Tuning a helical minibinder against ribonuclease VapC

The target is ribonuclease VapC from Pseudomonadota: MIKFLVDTNILGYFARNSSAALQTRMLAALKKQEIAISAITRAETRFGQALLQPEDKRRRTIDLLLNELPVLPWTLEAADRYGEIAAHLQQTGQPIGDMDTQIAAHALALGLPLVTHNTRHFKRVPGLKIEDWMT

The starting binder is a 66-residue helical miniprotein: SGLLRLIKEVVNEMVDNGGDADEEVRIFEELRASVAESGDPDELAFLDQAIDRLREIAEARRRARQ

Predicted starting complex, target first:
Amino acid sequence: MIKFLVDTNILGYFARNSSAALQTRMLAALKKQEIAISAITRAETRFGQALLQPEDKRRRTIDLLLNELPVLPWTLEAADRYGEIAAHLQQTGQPIGDMDTQIAAHALALGLPLVTHNTRHFKRVPGLKIEDWMT
Amino acid sequence: SGLLRLIKEVVNEMVDNGGDADEEVRIFEELRASVAESGDPDELAFLDQAIDRLREIAEARRRARQ
Repeated sequence: MIKFLVDTNILGYFARNSSAALQTRMLAALKKQEIAISAITRAETRFGQALLQPEDKRRRTIDLLLNELPVLPWTLEAADRYGEIAAHLQQTGQPIGDMDTQIAAHALALGLPLVTHNTRHFKRVPGLKIEDWMT
Repeated sequence: SGLLRLIKEVVNEMVDNGGDADEEVRIFEELRASVAESGDPDELAFLDQAIDRLREIAEARRRARQ
């Protein structure tokens, strides 16, 4: 059962082998089938991968990781939540970027916590539960 | 399987990069415990072998610090 949505920066840290704690928590979550990503995160991750040099070993790690991660499609519910959240963030002067707003809206529409290291941005989103697996 | 290949890629990278082997043993023992309920014997066997390798590395590093 999917319990968490994982954001793009966590996948980047995983591909760089940034900490043993992150690597282990992610592998355990993959084994238990507890994590998924938004289609938005898939797109950002493929973009970042395409910018890597052809011989960068992170290309293979990203392929292996993405082959194991369920991708959740963007939905009408996520789109409606995006509109509400984007307006709120603009009106309060606390923008977090369009792609991050879409990922947050997707997590809220799914009722799932978001796993991210960018906690300062995402904590601006009302009602979003956040976990940071880097700490 | 694909997940086993990912586990191997990650574990071998951590062993090769020469981090704190005692810390890595503790962490991989925790991973092994958390996935033991699944009952996949190939994953458990690989983790046991990786833990054994890390214990050997930690022993060798302690001897080299003399």

The site on VapC is mostly helical. Phe14, Leu27, Leu30, Leu64 and Leu65 form a hydrophobic patch, with the small side chains of Ala20, Ala21, Thr24 and Ala28 alongside. Around them lie polar and charged residues, including Asn17, Gln23, Lys31, Lys32, Lys57, Arg60 and Glu68.

All structures and effects on binding described here are computed rather than measured. Each variant is compared with its parent, the best design up to that point.

Is predicted binding impaired by Leu6→Trp/Glu9→Tyr? Yes, severely. In the parent's first helix, Leu6 sits against target Phe14, Leu27, Leu64 and Leu65, while Glu9 forms a salt bridge with target Arg60. The variant cannot be placed reliably on VapC. Tryptophan may overfill the patch, and tyrosine lacks the charge for a salt bridge, but their effects cannot be separated.

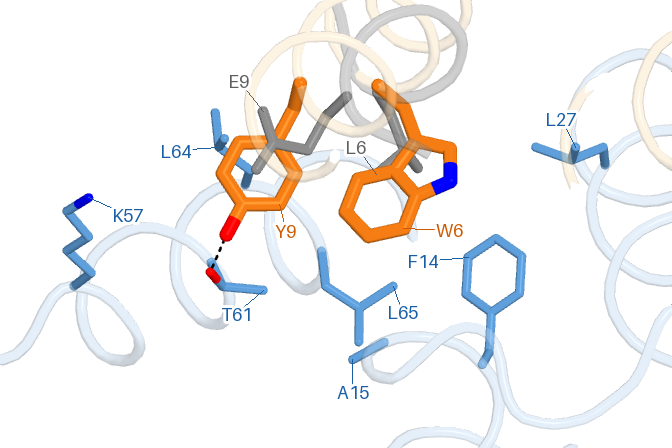
Leu6→Trp/Glu9→Tyr, with old side chains in gray, new ones in orange, and target residues including Phe14, Leu27, Leu64 and Leu65 in blue. Each close-up shows one of several predicted models, with close polar atoms joined by dashes; the text goes by what most predictions agree on, which may be fewer bonds.

Is the Glu13→Asp variant predicted to improve on the parent? No, the two are roughly equal. The shorter acid on the first helix keeps the salt bridge to target Lys57 and hydrogen-bonds to target Asn17, which glutamate rests against. Either length seems to serve, and Glu13 stays.

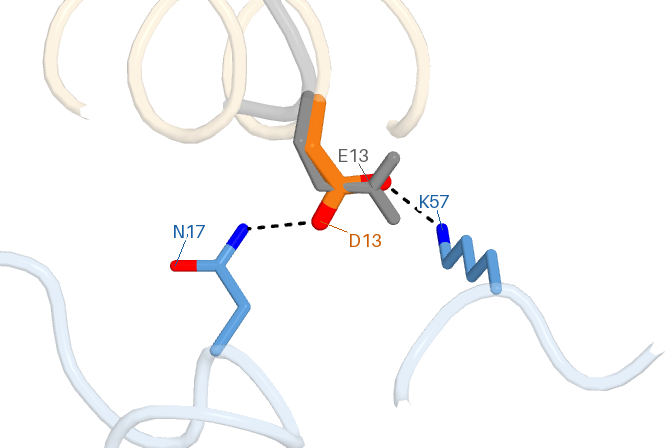
Glu13→Asp beside target Asn17 and Lys57.

Does Leu3→Phe make a stronger binder, a weaker one, or no difference? A stronger one, by prediction, and it becomes the parent. Near the start of the first helix, leucine contacts target Leu30 and Lys31. Phenylalanine contacts target Leu27 and Lys31 and keeps the backbone hydrogen bond to target Glu68. Its broad ring plausibly covers this edge of the hydrophobic patch better.

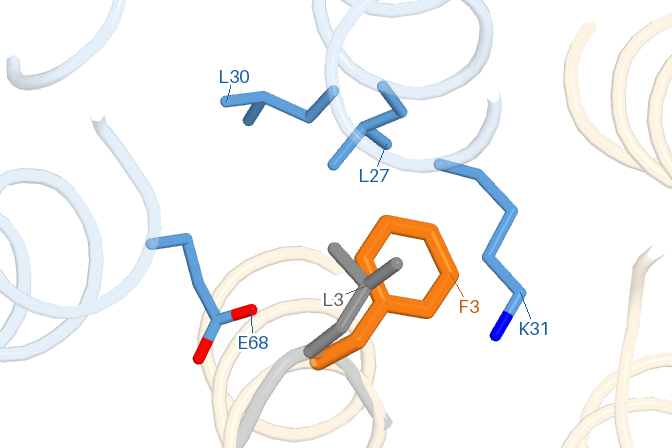
Leu3→Phe with target Leu27, Leu30, Lys31 and Glu68.

Does binding survive Phe3→Gly intact? No, it is predicted to weaken sharply, and no dependable bound arrangement emerges. Glycine removes the ring that lies against target Leu27 and Lys31. Its flexibility may also fray the helix where the backbone meets target Glu68.

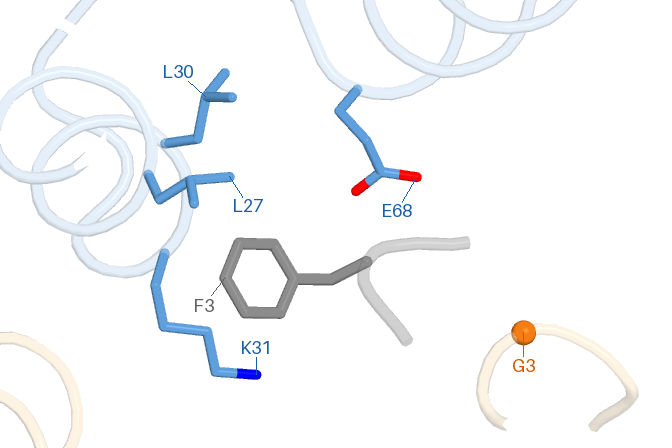
Phe3→Gly, laid onto the parent's pose, with target Leu27, Leu30, Lys31 and Glu68.

Does Glu9→Gln raise binding? It doesn't; predicted binding is flat. Both side chains lie against target Arg60, Thr61 and Leu64. Glutamine trades the salt bridge with Arg60 for hydrogen bonds to Arg60 and Thr61, which may offset the lost charge. The parent keeps Glu9.

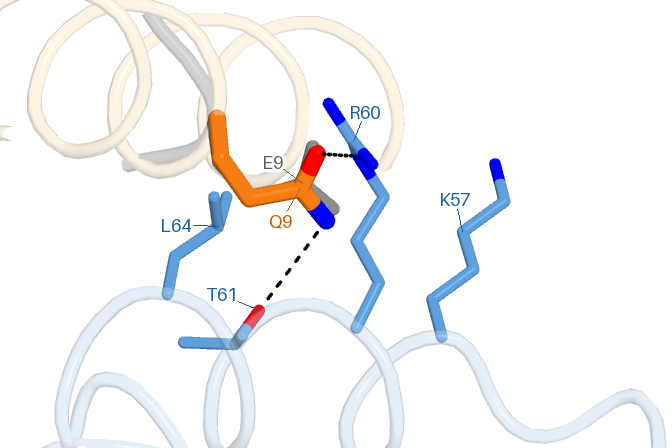
Glu9→Gln among target Lys57, Arg60, Thr61 and Leu64.

What is the expected outcome of Arg5→Met/Val35→Trp? Binding is likely impaired relative to the parent. On the first helix, Met5 settles against target Leu64, which arginine only grazes. On the second, Trp35 meets target Lys31 as valine does. Binder Phe3 and Phe28 gain contacts, but binder Ile7 and Leu31 both lose target Leu27. The pair may shift the binder off that part of the patch, though neither replacement can be blamed alone.

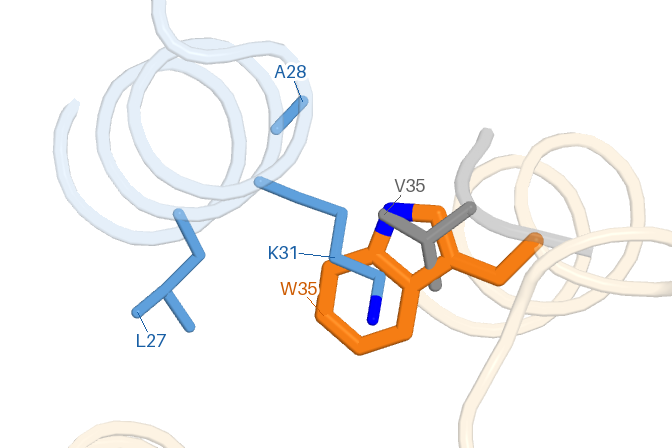
Val35→Trp near target Leu27, Ala28 and Lys31.

Is binding impaired by Met14→Gly? Yes, the predicted loss is large, and the variant has no trustworthy docked position. In the parent, Met14 only brushes target Asn17 and Gln23, so these contacts hardly explain the drop. Glycine may destabilize the first helix or leave a gap in the binder's own packing.

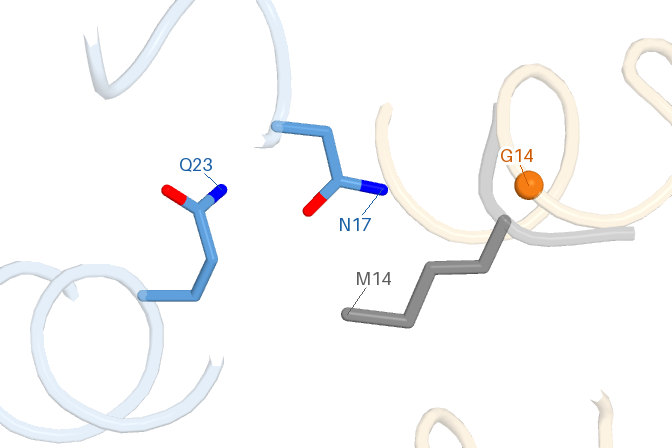
Met14→Gly with target Asn17 and Gln23.

Is Asp16→Glu predicted to be an improvement? No, it comes out about level and is not kept. Both acids reach from the first helix to form a salt bridge with target Lys57, whose flexible side chain can probably adjust to either length.

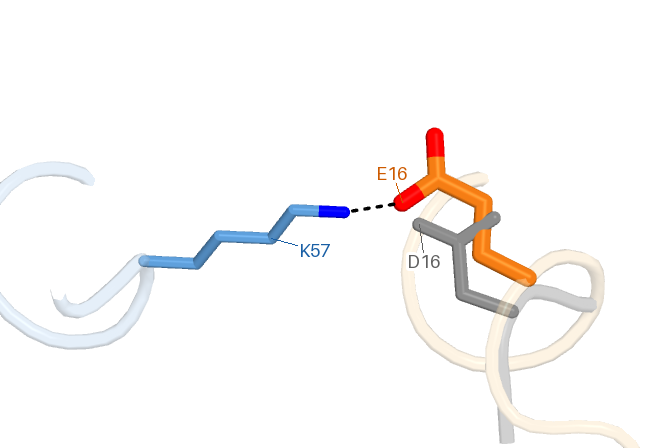
Asp16→Glu and target Lys57.

Where does Phe3→Asn fall: stronger, weaker or unchanged? It is predicted to be a much weaker binder, with no clear placement on the target. A small polar amide is probably a poor substitute for a ring against target Leu27 and the hydrocarbon stem of target Lys31. Together with the glycine result, this suggests that position 3 needs hydrophobic bulk.

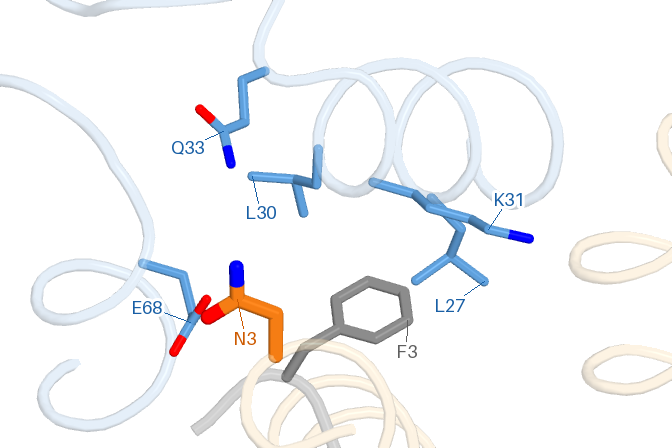
Phe3→Asn with target Leu27, Leu30, Lys31, Gln33 and Glu68.

Does binding survive Ile27→Leu in the binder's second helix? Yes, and it is predicted to improve greatly, making this the new parent. Isoleucine reaches only target Ala20, whereas leucine spans target Ala20, Ala21 and Thr24. Binder Phe28 also comes against Thr24. Moving the branch one carbon farther from the backbone probably fits these small residues better, and leucine is generally more at home in a helix.

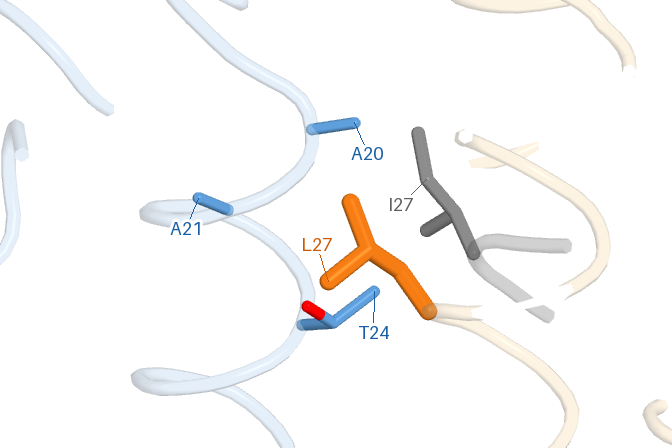
Binder Ile27→Leu opposite target Ala20, Ala21 and Thr24.

Does Ser34→Val raise predicted binding? It does, and the replacement is carried forward. Serine, on the second helix, scarcely reaches target Ala28 and Lys32, while valine rests on both and on target Lys31. Nonpolar contact with the alanine and the lysine stems appears to outweigh what is lost elsewhere: binder Leu27 leaves target Ala21, and binder Leu31 leaves target Thr24.

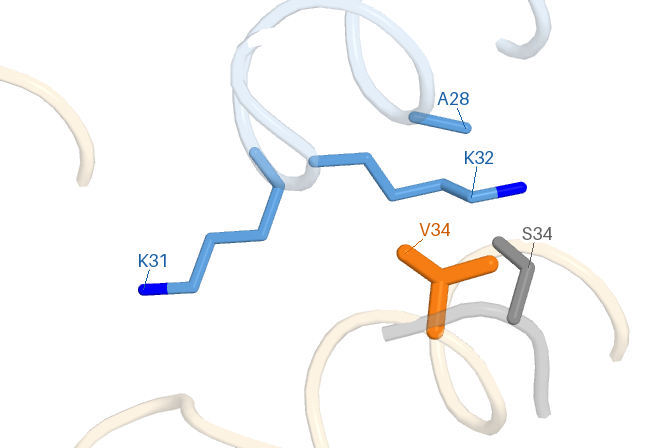
Ser34→Val beside target Ala28, Lys31 and Lys32.

How is Arg5→Ala/Val34→Arg expected to fare? Binding is likely far poorer than the parent's. Ala5 contacts target Leu64, and binder Leu27 regains target Ala21, but Arg34 keeps only target Ala28 and loses both lysines. A positive charge beside target Lys31 and Lys32 is a plausible cause, although removing Arg5, which only skims the target, could also contribute.

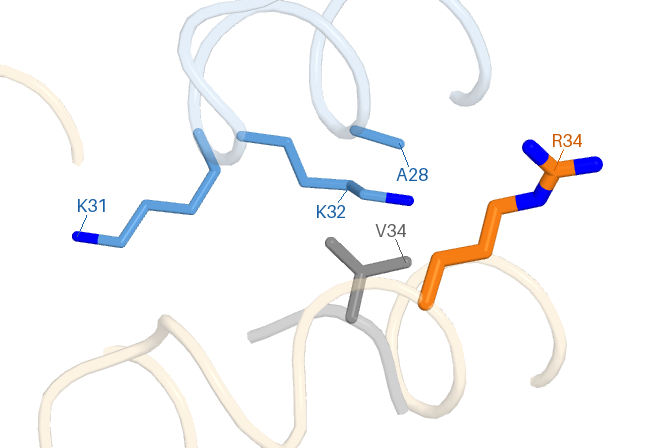
Val34→Arg beside target Ala28, Lys31 and Lys32.

Is predicted binding impaired by Glu24→Arg? No, it's preserved. Arginine on the second helix leans on target Ala20, which glutamate hardly reaches, and binder Glu13 gains a hydrogen bond to target Asn17. Tolerance of a reversed charge suggests a peripheral position. Glu24 stays.

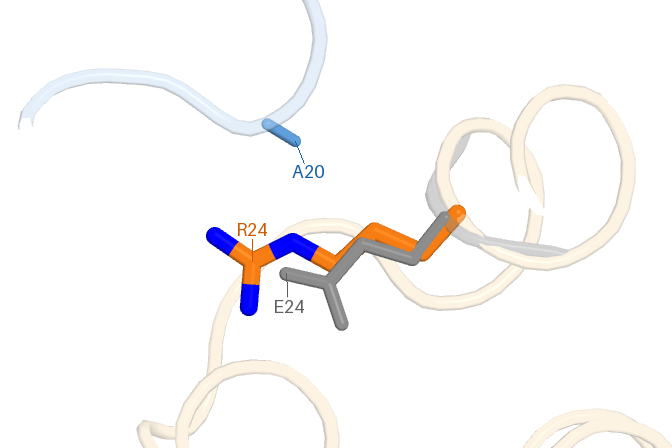
Glu24→Arg next to target Ala20.

Is the Met14→Tyr variant predicted to beat the parent? No, they are roughly equal, so methionine remains. In this parent, Met14 lies against target Ala20 and Gln23. Tyrosine keeps those contacts and hydrogen-bonds to target Asn17, Gln23 and the backbone of Ala20. The new bonds may merely repay the cost of taking polar groups out of water.

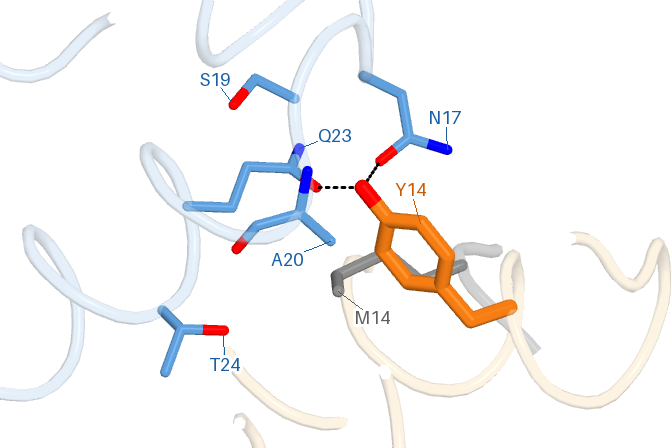
Met14→Tyr with target Asn17, Ser19, Ala20, Gln23 and Thr24.

Does Gly2→Ser give stronger binding, weaker binding or no change? No change is predicted, and Gly2 stays. Glycine sits just within reach of target Asn67 and Glu68, and serine adds a hydrogen bond to Glu68. At the tip of the first helix, water probably competes well for that bond.

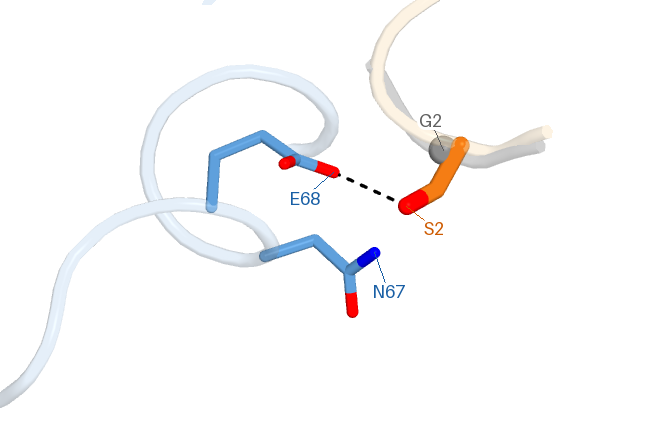
Gly2→Ser near target Asn67 and Glu68.

Does binding survive the binder replacement Leu27→Thr intact? No, it weakens in the prediction. Threonine contacts and hydrogen-bonds to target Thr24 but gives up target Ala20, and binder Phe28 loses its contact with Thr24. Like isoleucine, threonine branches right beside the backbone, a shape that seems to suit this spot less well.

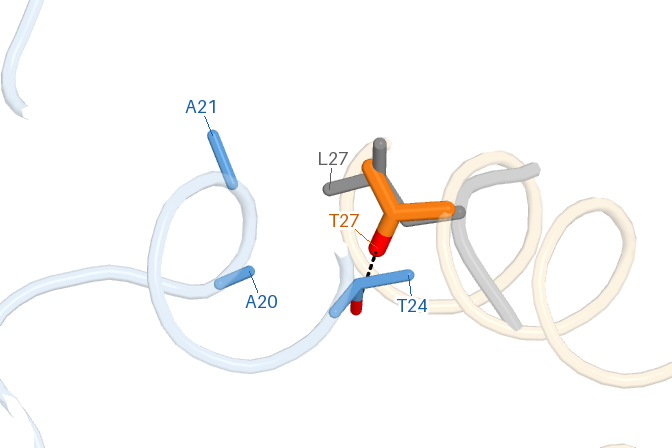
Binder Leu27→Thr opposite target Ala20, Ala21 and Thr24.

Does Ile7→Met/Phe28→Leu raise binding? It is predicted to, and both replacements pass into the parent. Met7, on the first helix, meets target Leu27 as isoleucine does, while Leu28, on the second, has less contact with target Thr24 than phenylalanine. The gains appear elsewhere: binder Phe3 reaches target Leu30, and binder Leu27 reaches target Ala21. The helices may seat more snugly, but the credit belongs to the pair.

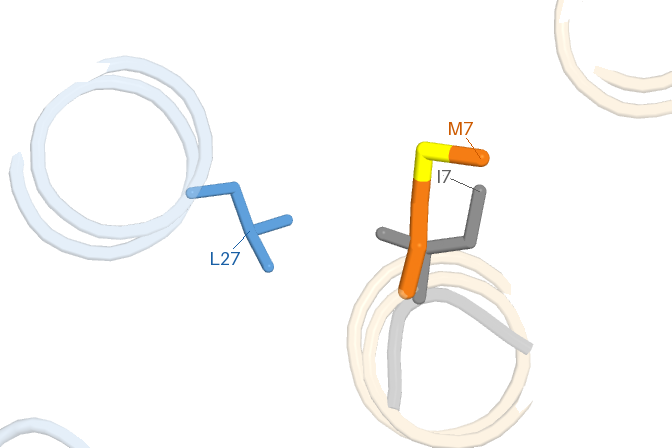
Ile7→Met with target Leu27.

What outcome is expected for Leu28→Tyr? Binding is likely impaired relative to the parent. Tyrosine restores fuller contact with target Thr24, and binder Glu9 and Met14 pick up contacts around the rim, but binder Val10 loses target Gln23. The contacts alone do not explain the decline. An aromatic ring here may subtly change how the helices sit.

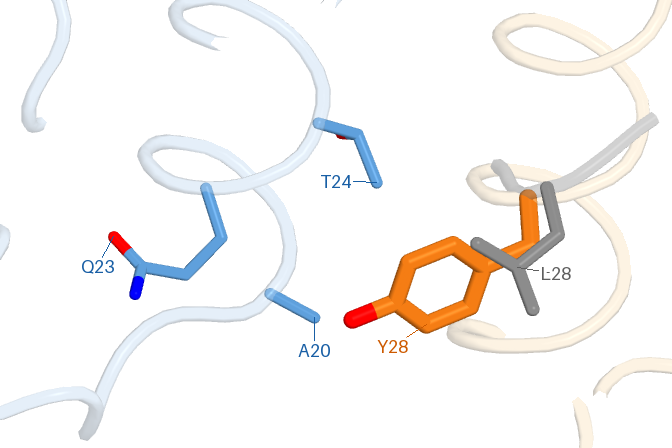
Leu28→Tyr near target Ala20, Gln23 and Thr24.

Is predicted binding impaired by Leu6→Phe/Leu27→Ile? Yes, heavily. Phe6 keeps leucine's partners and adds target Leu30, and binder Ile27 still meets target Ala20, Ala21 and Thr24. However, hydrogen bonds vanish from binder Glu9 to target Thr61, and from the backbones of binder Phe3 and Val10 to target Glu68 and Asn17. The ring may wedge the first helix outward, but isoleucine has already fared far worse than leucine at position 27 and could account for much of the loss.

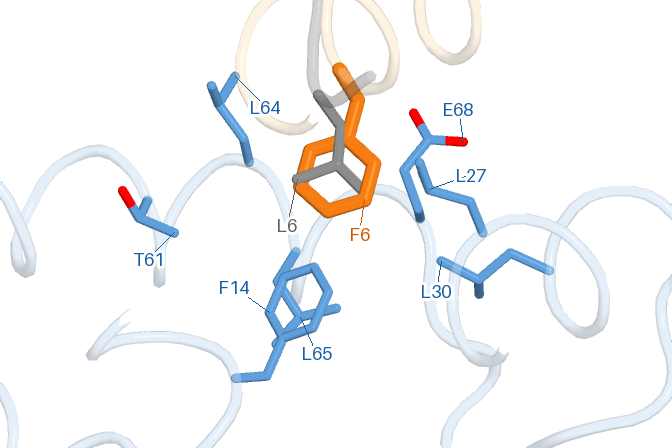
Leu6→Phe among target residues including Phe14, Leu27, Leu30, Leu64 and Leu65.

The best design overall carries Leu3→Phe/Ile7→Met/Ile27→Leu/Phe28→Leu/Ser34→Val. It has a confidently modelled interface and is predicted to bind far better than the starting binder.

Its sequence is: SGFLRLMKEVVNEMVDNGGDADEEVRLLEELRAVVAESGDPDELAFLDQAIDRLREIAEARRRARQ

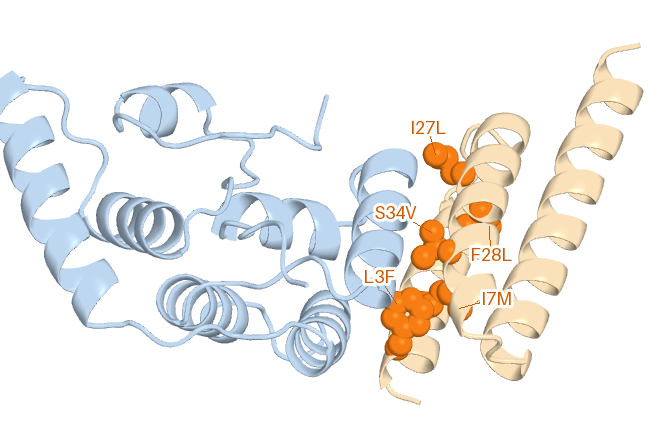
The final complex, with the target in pale blue, the binder in pale orange, and side chains that differ from the start as orange spheres.

Against VapC, the predictions favor a first helix that covers the hydrophobic patch with Phe3, Leu6, Met7 and Val10. Position 3 does best with a large hydrophobic side chain and poorly with glycine or asparagine. Leucine is the safer choice at position 6, though aromatics there appear only in paired replacements. Position 14 accepts methionine or tyrosine, but not glycine.

On the second helix, they favor leucine at 27 over isoleucine or threonine, and a compact nonpolar valine at 34, with binder Leu31 lying between them on target Leu27 and Ala28. Leucine at 28, which arrives together with Met7, is preferred to tyrosine. Arginine at 34 and tryptophan at 35 are worth avoiding, with the caveat that each comes with the loss of Arg5.

Around the rim, binder Glu9, Glu13 and Glu43 pair with target Arg60, Lys57 and Lys31, respectively. Conservative polar replacements and extra hydrogen bonds at the edge leave predicted binding about where it is. What the predictions reward is nonpolar side chains whose size and shape fit the target's surface.